# Tuning an antibody against HypA

A glutamate on a helix of the hydrogenase maturation factor HypA sat surrounded by heavy-chain arginines, anchoring one side of a designed antibody Fv's binding site. The structures and binding outcomes described here all came from computation, and none was measured.

The target: MHELAVTESLLKTATEYALENDAKKVTSLNLLIGTLSGIVDDSVQFYWDMISADTICSQAKLNIERQPAKFKCQSCQTEYALDGELSPCPNCGSVNIRVIAGDEFLLQSIEIEK

The starting Fv: VH: QVQLQESGPGLVKPSETLSLTCTVSGGSSSRSLRRLGWIRQPPGKGLEWIGSIFRSELTYYNPSLKSRVTISVDTSKNQFSLKMNSMTAADTAVYYCARALRQKSKKNLIDLFYAFEYWGQGTLVTVSS VL: QSALTQPPSVSGAPGQRVAISCTGSSANLGRSGNVHWYQQLPRTAPKLLIYGNNKRPSGVPDRFSGSQSGTSASLVITGLQPEDEADYFCQSYVFAERTIVFGTGTKVTVL

Co-folded model of the target and the binder:
């Protein structure tokens, strides 16, 4: 049900920005979703089709950009991508690492029809 | 041209409810109560967002304050209000109302961001017995 | 509750360049946020200085500039003037939580 709550947030936000611009219809939502977010594209699409019906966002396209996980070692400042499971810094072996990308959930923009 | 003015008591006793009103003028009459927020600043400290509305009566609150904050609008009076229950000394601050930039469409695209363009002068609220 | 981190203070002589960092997480500043900057002169309300990472409202001199990369943003003041002595705050928006987050603030001192 996590995807239902985030999908409801998308609908509310897209609707408010569209109406602020006197839109007749929302045609697209441009999303950024990190691979570490735990959000599954098909689940978001399923709930979107259900809750957006009979709204200004009816049949709007979801354009999803996936953001790969990235980390920064706090010991040597090396930035690296995760390929598979989490591991120590590939440069110095430190486990003191910070996520710098990949846990995003963001509506970046919408497209409308006036 | 949009002008914001906070009003309300400058002194509140501990455990009582703060009520502040922001009067909005100088904008389009039918859209004057859009994209408004309350922000506070304890003396000598940083800015803390309290809550906002966008276009509808739906409000968004700072999770740390949500349990004791109510934000509302009265369109007949062009007023944007804050109520905060159970005031303590930690709530002593300058309280601002502010209005965010309108994100206008470009070639039918609307970028989503929320930046406060207009600010009131602020009103100091002291919580003291 | 999770503030964006700024240095408490920076200083420079008139005419010099200063930079103010604003650091967050990937959730509250990475690609997720347009970063905005406010200038607050003593005993006044904040004023919008930069929005959308790098855009200047009308009336803001071009010696103020902003940028964002990774989980950090930066405000740069070139040609530092005495009137630039103020507090500076960054701000972002966390969409997943529908939360507005301010930075801890940086005092700029003109030597």
């Amino acid at each position: 049900m996590h995807e239902l709550a985030v999908t409801e947030s998308l609908l509310k936000t897209a609707t408010e920005y569209a109406l602020e611009n006197d839109a007749k219809k929302v045609t697209s939502l441009n999303l950024l979703i990190g691979t570490l977010s735990g959000i599954v594209d098909d689940s978001v699409q399923f709930y979107w089709d259900m809750i957006s019906a009979d709204t200004i966002c009816s049949q709007a396209k979801l354009n999803i950009e996936r953001q790969p996980a990235k980390f920064k070692c706090q010991s040597c400042q090396t930035e690296y991508a995760l390929d598979g499971e989490l591991s120590p810094c590939p440069n110095c072996g430190s486990v003191n690492i910070r996520v710098i990308a990949g846990d995003e959930f963001l509506l970046q923009s919408i497209e409308i029809e006036k | 041209q949009v002008q914001l003015q906070e009003s309300g008591p400058g002194l509140v006793k501990p455990s009582e409810t703060l009520s502040l009103t922001c009067t909005v003028s100088g904008g389009s009459s039918s859209r004057s109560l859009r994209r408004l927020g309350w922000i506070r600043q304890p003396p000598g400290k940083g800015l803390e967002w309290i809550g906002s509305i966008f276009r509808s009566e739906l409000t968004y609150y700072n999770p740390s304050l949500k349990s004791r904050v109510t934000i509302s609008v009265d369109t007949s009076k062009n007023q944007f209000s804050l109520k905060m229950n159970s005031m303590t000394a930690a709530d002593t601050a300058v309280y601002y109302c502010a209005r965010a930039l309108r994100q206008k469409s470009k070639k039918n695209l609307i970028d989503l961001f929320y930046a406060f363009e207009y600010w009131g002068q602020g009103t100091l609220v002291t919580v003291s017995s | 509750q999770s503030a964006l981190t700024q240095p408490p203070s920076v200083s420079g002589a008139p005419g010099q360049r200063v930079a103010i960092s604003c650091t967050g997480s990937s959730a509250n500043l990475g690609r997720s946020g347009n970063v905005h900057w406010y200038q607050q002169l003593p005993r006044t309300a904040p004023k919008l200085l930069i929005y959308g990472n790098n855009k200047r409202p009308s009336g803001v001199p071009d010696r103020f500039s902003g940028s964002q990369s990774g989980t950090s943003a930066s405000l740069v003041i070139t040609g530092l003037q005495p009137e630039d002595e103020a507090d500076y705050f960054c701000q972002s928006y966390v969409f997943a939580e529908r939360t507005i987050v301010f930075g801890t603030g940086t005092k700029v001192t003109v030597l």

Numbering runs sequentially along each chain. The glutamate, target Glu20, formed salt bridges with heavy-chain Arg34, Arg35 and Arg102. Nearby, CDR-H3 covered target Tyr17 and paired its backbone with the strand from Gln108 to Ile112, while light-chain Phe95 lay against target Leu10, Thr13 and Phe105 through Leu107.

Each step made one change to the working design, the best so far, and was compared with it.

## Step 1: light-chain R31P

With R31P, predicted binding was reduced. Light-chain Arg31 had rested on target Leu32, formed a salt bridge with Glu65 and hydrogen-bonded to Gln67. Proline touched target Gln67, Ala101 and Glu104, but its short, uncharged ring could not replace those polar bonds.

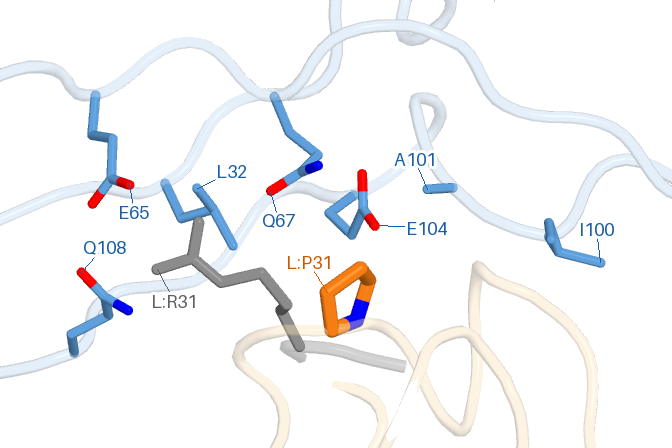
Light-chain R31P near target Leu32, Glu65 and Gln67, with the old side chain gray, the new one orange and target residues blue. These views use one predicted model apiece and draw its polar contacts as dashes; the text goes by what most predictions agree on, which may be fewer bonds.

## Step 2: light-chain R31F

R31F was predicted to be harmful. Phenylalanine kept the contact with target Leu32 and reached Glu104, but gave up the bonds to Glu65 and Gln67. Some heavy-chain hydrogen bonds also disappeared. Bulk alone was apparently no substitute for arginine's charged tip.

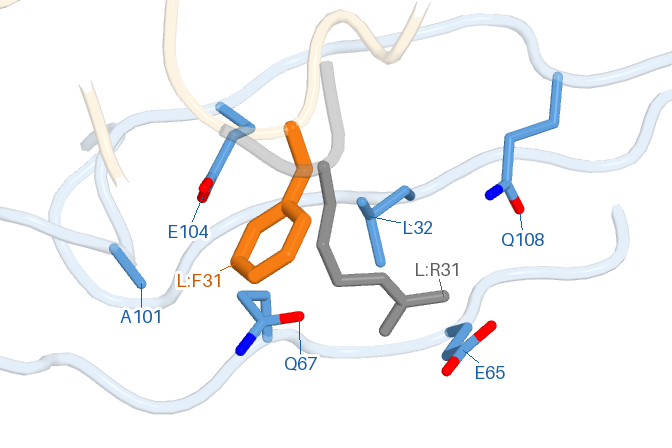
Light-chain R31F with target Leu32, Glu65, Gln67 and Glu104.

## Step 3: heavy-chain F54Y

F54Y ranked far lower. Heavy-chain Phe54 had packed against target Glu16 and Tyr17, whereas tyrosine yielded no reliable placement. The added hydroxyl may have lacked room or a bonding partner, though that remained a guess.

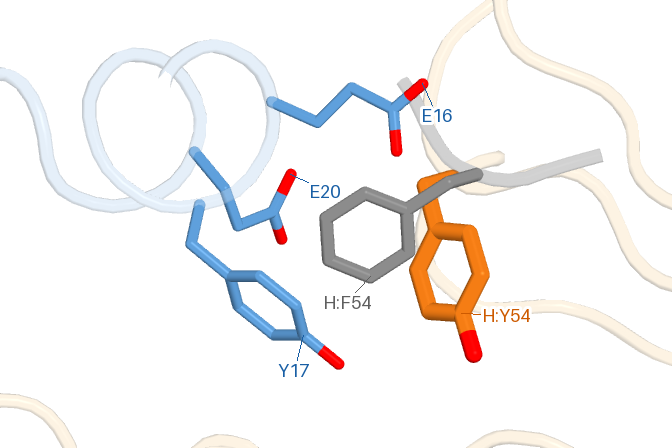
Heavy-chain F54Y beside target Glu16, Tyr17 and Glu20.

## Step 4: heavy-chain I110R

Predicted affinity decreased sharply with I110R. Heavy-chain Ile110 had nestled among target Tyr17, Asn21, Ile110 and Ile112, pairing backbones with target Ile110. The arginine variant could not be positioned with confidence, plausibly because a long, charged side chain suited this largely hydrophobic spot poorly.

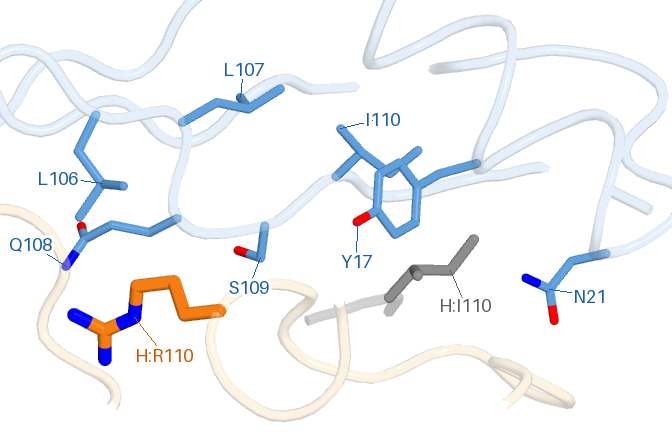
Heavy-chain I110R laid onto the earlier design's pose, near target Tyr17, Asn21 and Ile110.

## Step 5: heavy-chain D111K

D111K ranked higher and entered the working design. Both aspartate and lysine only grazed target Gln108 and Ser109, and light-chain Thr71 lost its hydrogen bond to target Arg98, so the contacts did not explain the gain. A positive charge may have suited this acidic target better at a distance.

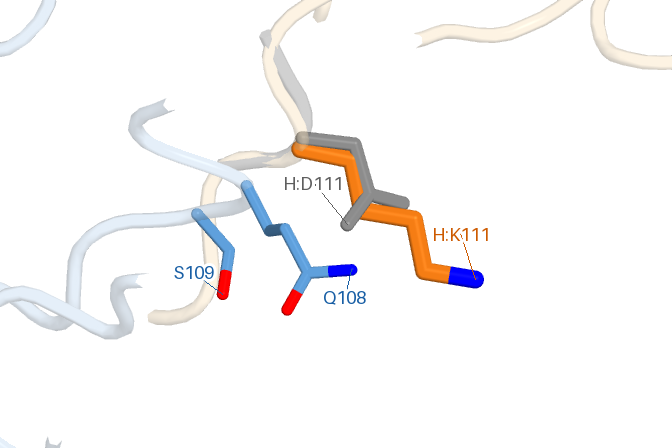
Heavy-chain D111K next to target Gln108 and Ser109.

## Step 6: heavy-chain K104G

The modelled interface deteriorated badly with K104G. Lysine had merely brushed target Asn21, and glycine made no lasting contact. However, heavy-chain Gln103 and Ser105 lost their backbone hydrogen bonds to Asn21, and Ser105 let go of target Lys114. Glycine's flexibility may have unsettled this stretch of CDR-H3.

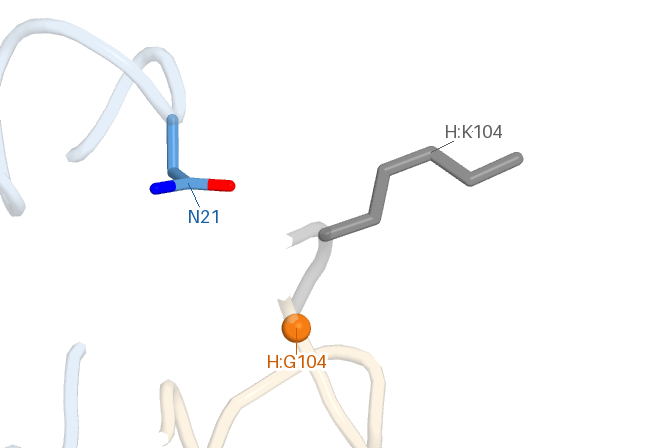
Heavy-chain K104G near target Asn21.

## Step 7: heavy-chain Y60V

Y60V was predicted to be very harmful. By now heavy-chain Tyr60 had no persistent target contact, and valine just skimmed target Glu16. The damage seemed indirect: despite new bonds elsewhere, heavy-chain Leu58 left target Lys12, and the backbone bonds from heavy-chain Gln103 and Ser105 to target Asn21 disappeared.

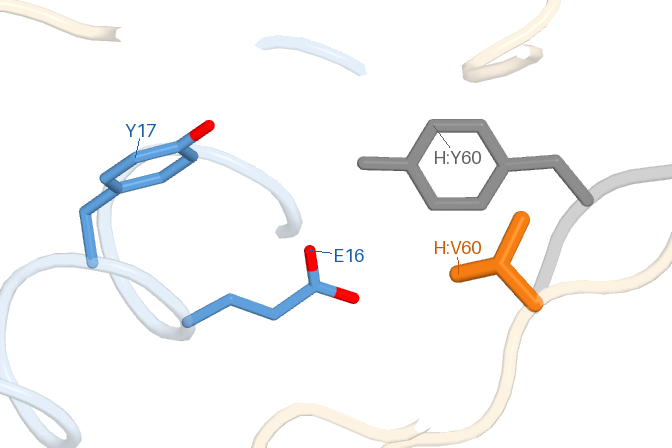
Heavy-chain Y60V with target Glu16 and Tyr17.

## Step 8: heavy-chain N108G

N108G improved predicted binding and was carried forward. Asparagine had both packed against target Ile112 and paired with its backbone. Glycine kept the pairing, while heavy-chain Ser105 gave up its bond to target Lys114 and settled against Ile112. Removing the side chain perhaps let the loop fit more comfortably.

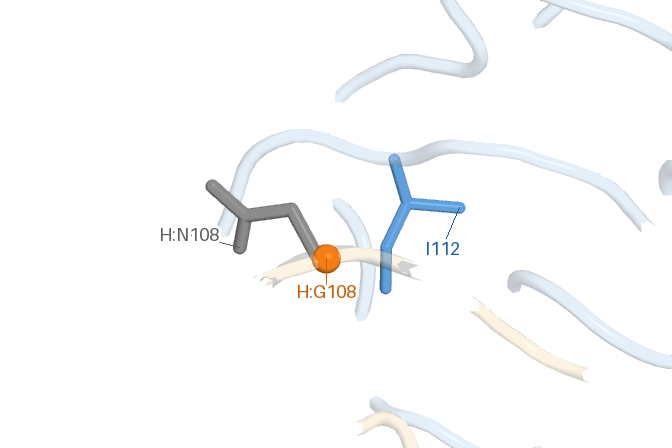
Heavy-chain N108G alongside target Ile112.

## Step 9: heavy-chain R55I

Predicted binding was essentially unchanged by R55I, which was not adopted. Arginine had lain across target Glu16, Leu19 and Glu20, with a salt bridge to Glu16. Isoleucine retained only the packing on the glutamates, suggesting that this salt bridge added little.

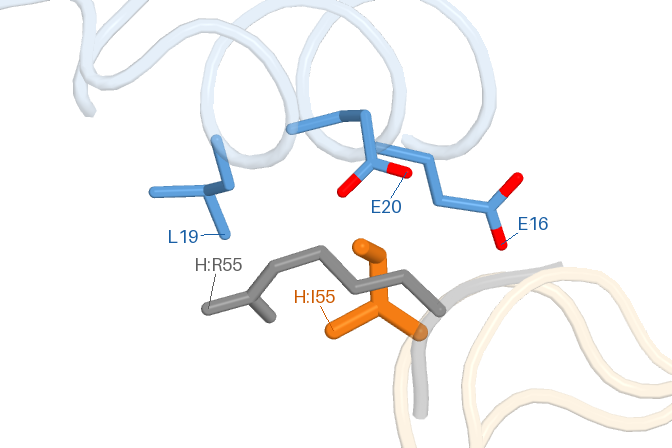
Heavy-chain R55I over target Glu16, Leu19 and Glu20.

## Step 10: light-chain R31P

Tried on the updated working design, R31P ranked lower. Proline touched only target Ala101, forfeiting arginine's hold on Leu32, Glu65 and Gln67. New contacts from light-chain Ser26 and Thr71 apparently did not compensate.

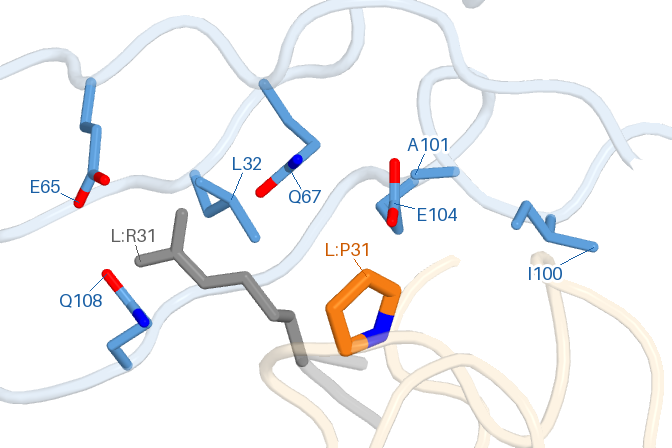
Light-chain R31P with target Leu32, Glu65, Gln67 and Ala101.

## Step 11: heavy-chain I110M

I110M caused a large decrease in predicted affinity. Methionine kept isoleucine's backbone pairing and its contacts with target Tyr17, Asn21, Ile110 and Ile112, and shifts elsewhere were mixed, leaving no clear explanation. Since arginine had also fared badly, the site may prefer a compact, branched side chain to a long, flexible one.

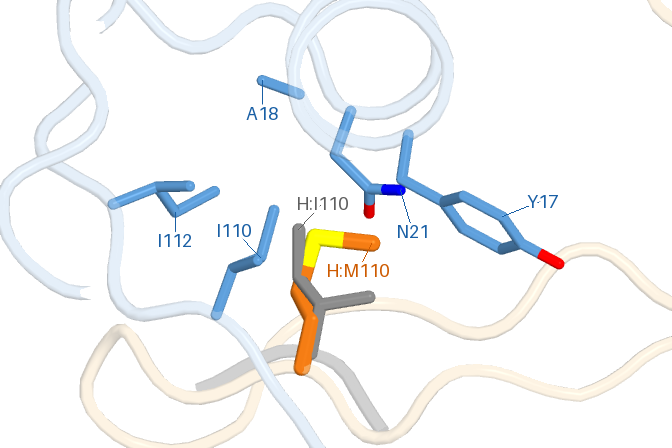
Heavy-chain I110M among target Tyr17, Asn21, Ile110 and Ile112.

## Step 12: heavy-chain L112I

The modelled interface improved with L112I, and the working design took it up. Isoleucine preserved leucine's contacts with target Tyr17, Leu107 and Ser109 and its backbone pairing with Gln108, while adding packing against Gln108. Heavy-chain Phe113 also gained a backbone hydrogen bond to target Tyr17. Beta-branched residues favor extended backbones, which may have helped alongside a strand.

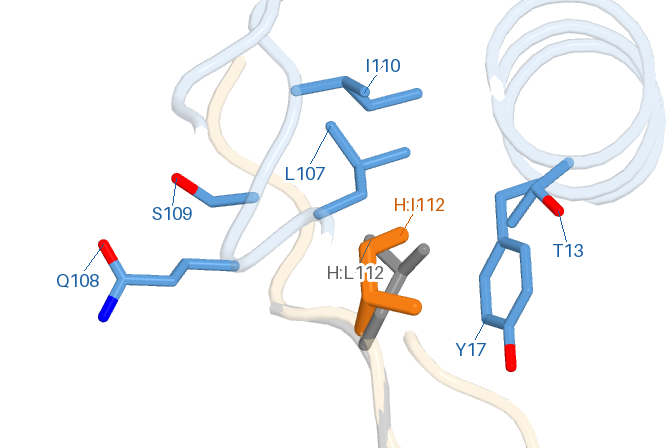
Heavy-chain L112I with target Tyr17, Leu107, Gln108 and Ser109.

## Step 13: heavy-chain Y60D

Y60D was predicted to be harmless, but brought no gain and was left out. Where tyrosine had no lasting contact, aspartate formed a salt bridge with target Lys12. Losses nearby, including the salt bridge from heavy-chain Arg34 to target Glu20, may have offset it. Given valine's result, this position perhaps needed a polar group more than a ring.

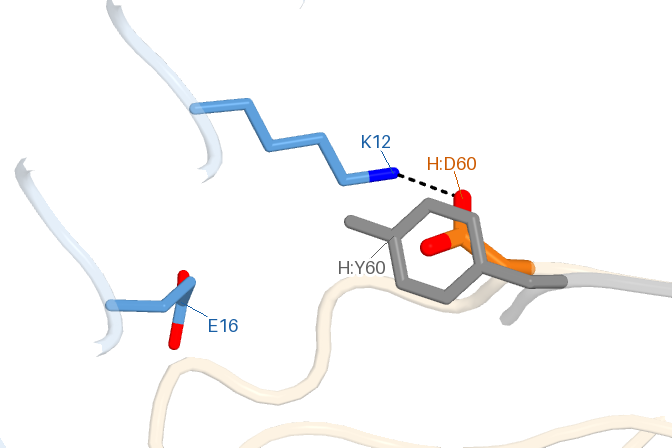
Heavy-chain Y60D near target Lys12 and Glu16.

## Step 14: heavy-chain R34K

R34K left predicted affinity about level, so arginine stayed. Lysine carried the same charge and made the same salt bridge with target Glu20.

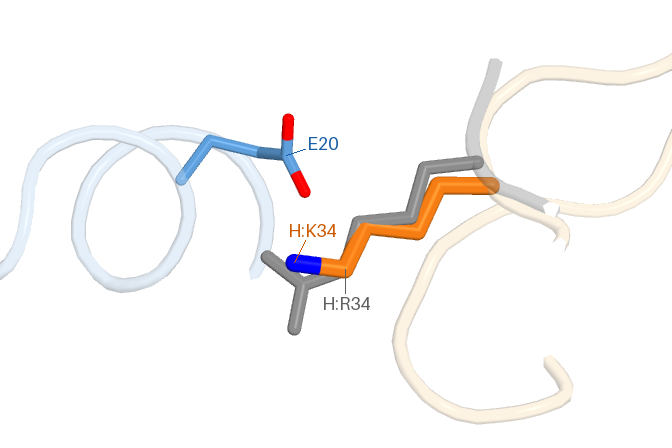
Heavy-chain R34K facing target Glu20.

## Step 15: heavy-chain G108P

Predicted binding was greatly reduced by G108P. Proline kept glycine's backbone bond to target Ile112, but heavy-chain Gln103 lost its packing on target Tyr17, and heavy-chain Ser105 its backbone bond to target Asn21. As glycine had also outranked asparagine, the loop probably benefited from backbone freedom here, which proline's ring removes.

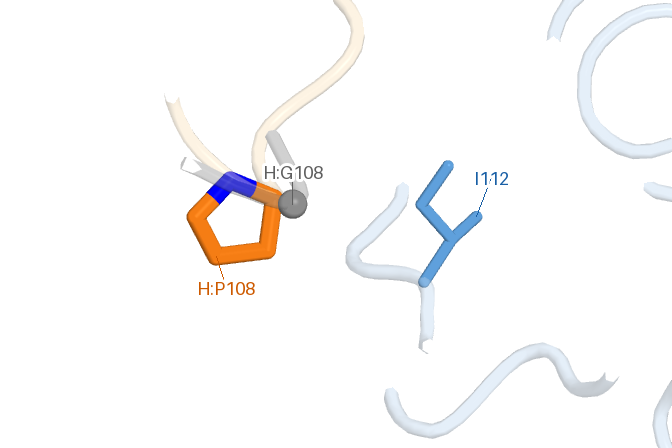
Heavy-chain G108P beside target Ile112.

## Step 16: heavy-chain R34Y

R34Y was predicted to be roughly neutral and was not kept. Tyrosine packed against target Glu20 in place of arginine's salt bridge. The charge at this position seemed dispensable, perhaps because other heavy-chain arginines still served Glu20.

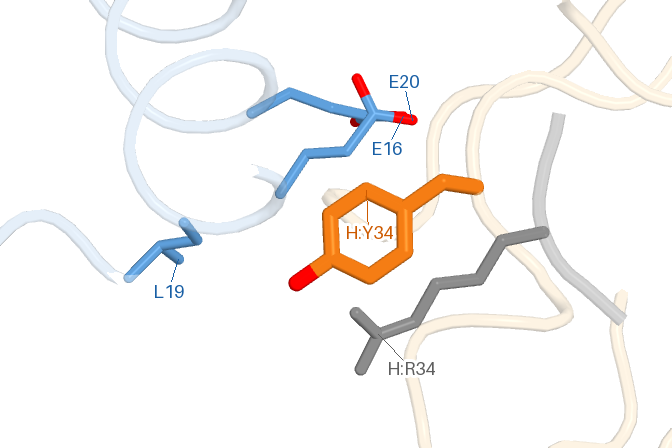
Heavy-chain R34Y with target Glu16, Leu19 and Glu20.

## The resulting design

The best design came from step 12 and carried heavy-chain N108G, D111K and L112I, all in CDR-H3. It ranked far higher than the start, with a confidently predicted interface.

Its sequences: VH: QVQLQESGPGLVKPSETLSLTCTVSGGSSSRSLRRLGWIRQPPGKGLEWIGSIFRSELTYYNPSLKSRVTISVDTSKNQFSLKMNSMTAADTAVYYCARALRQKSKKGLIKIFYAFEYWGQGTLVTVSS VL: QSALTQPPSVSGAPGQRVAISCTGSSANLGRSGNVHWYQQLPRTAPKLLIYGNNKRPSGVPDRFSGSQSGTSASLVITGLQPEDEADYFCQSYVFAERTIVFGTGTKVTVL

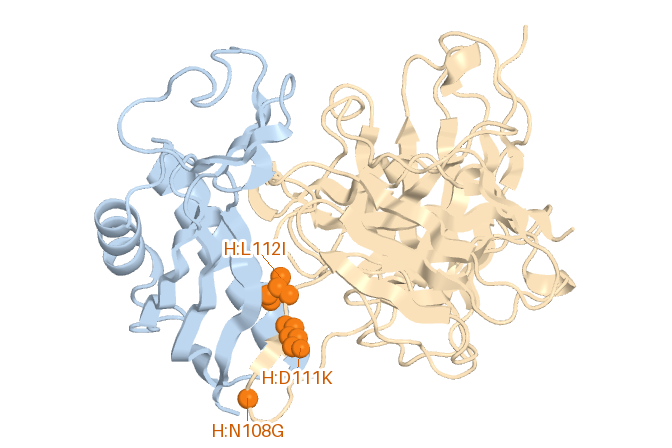
The whole final complex, with the target pale blue, the binder pale orange and side chains that differ from the start as orange spheres.

## What HypA wants from a binder

The predictions favored a CDR-H3 that paired with the target strand at Gln108, Ile110 and Ile112 while packing against Tyr17. Isoleucine suited heavy-chain positions 110 and 112, glycine suited 108, and lysine outranked aspartate at 111. Even with the pairing intact, methionine at 110 and proline at 108 fared poorly. Arginine at 110 and glycine at 104 were also choices to avoid.

On the helix, the models favored phenylalanine over tyrosine at heavy-chain 54, and tyrosine or aspartate over valine at 60. Target Glu20 remained ringed by positive charge, although heavy-chain 34 tolerated lysine or tyrosine, and 55 tolerated isoleucine.

Light-chain Phe95 kept its place on the hydrophobic patch around target Leu10 and Phe105, though no alternative was tried. At light-chain 31, the predictions preferred arginine, long and charged enough to engage target Glu65 and Gln67, over either proline or phenylalanine.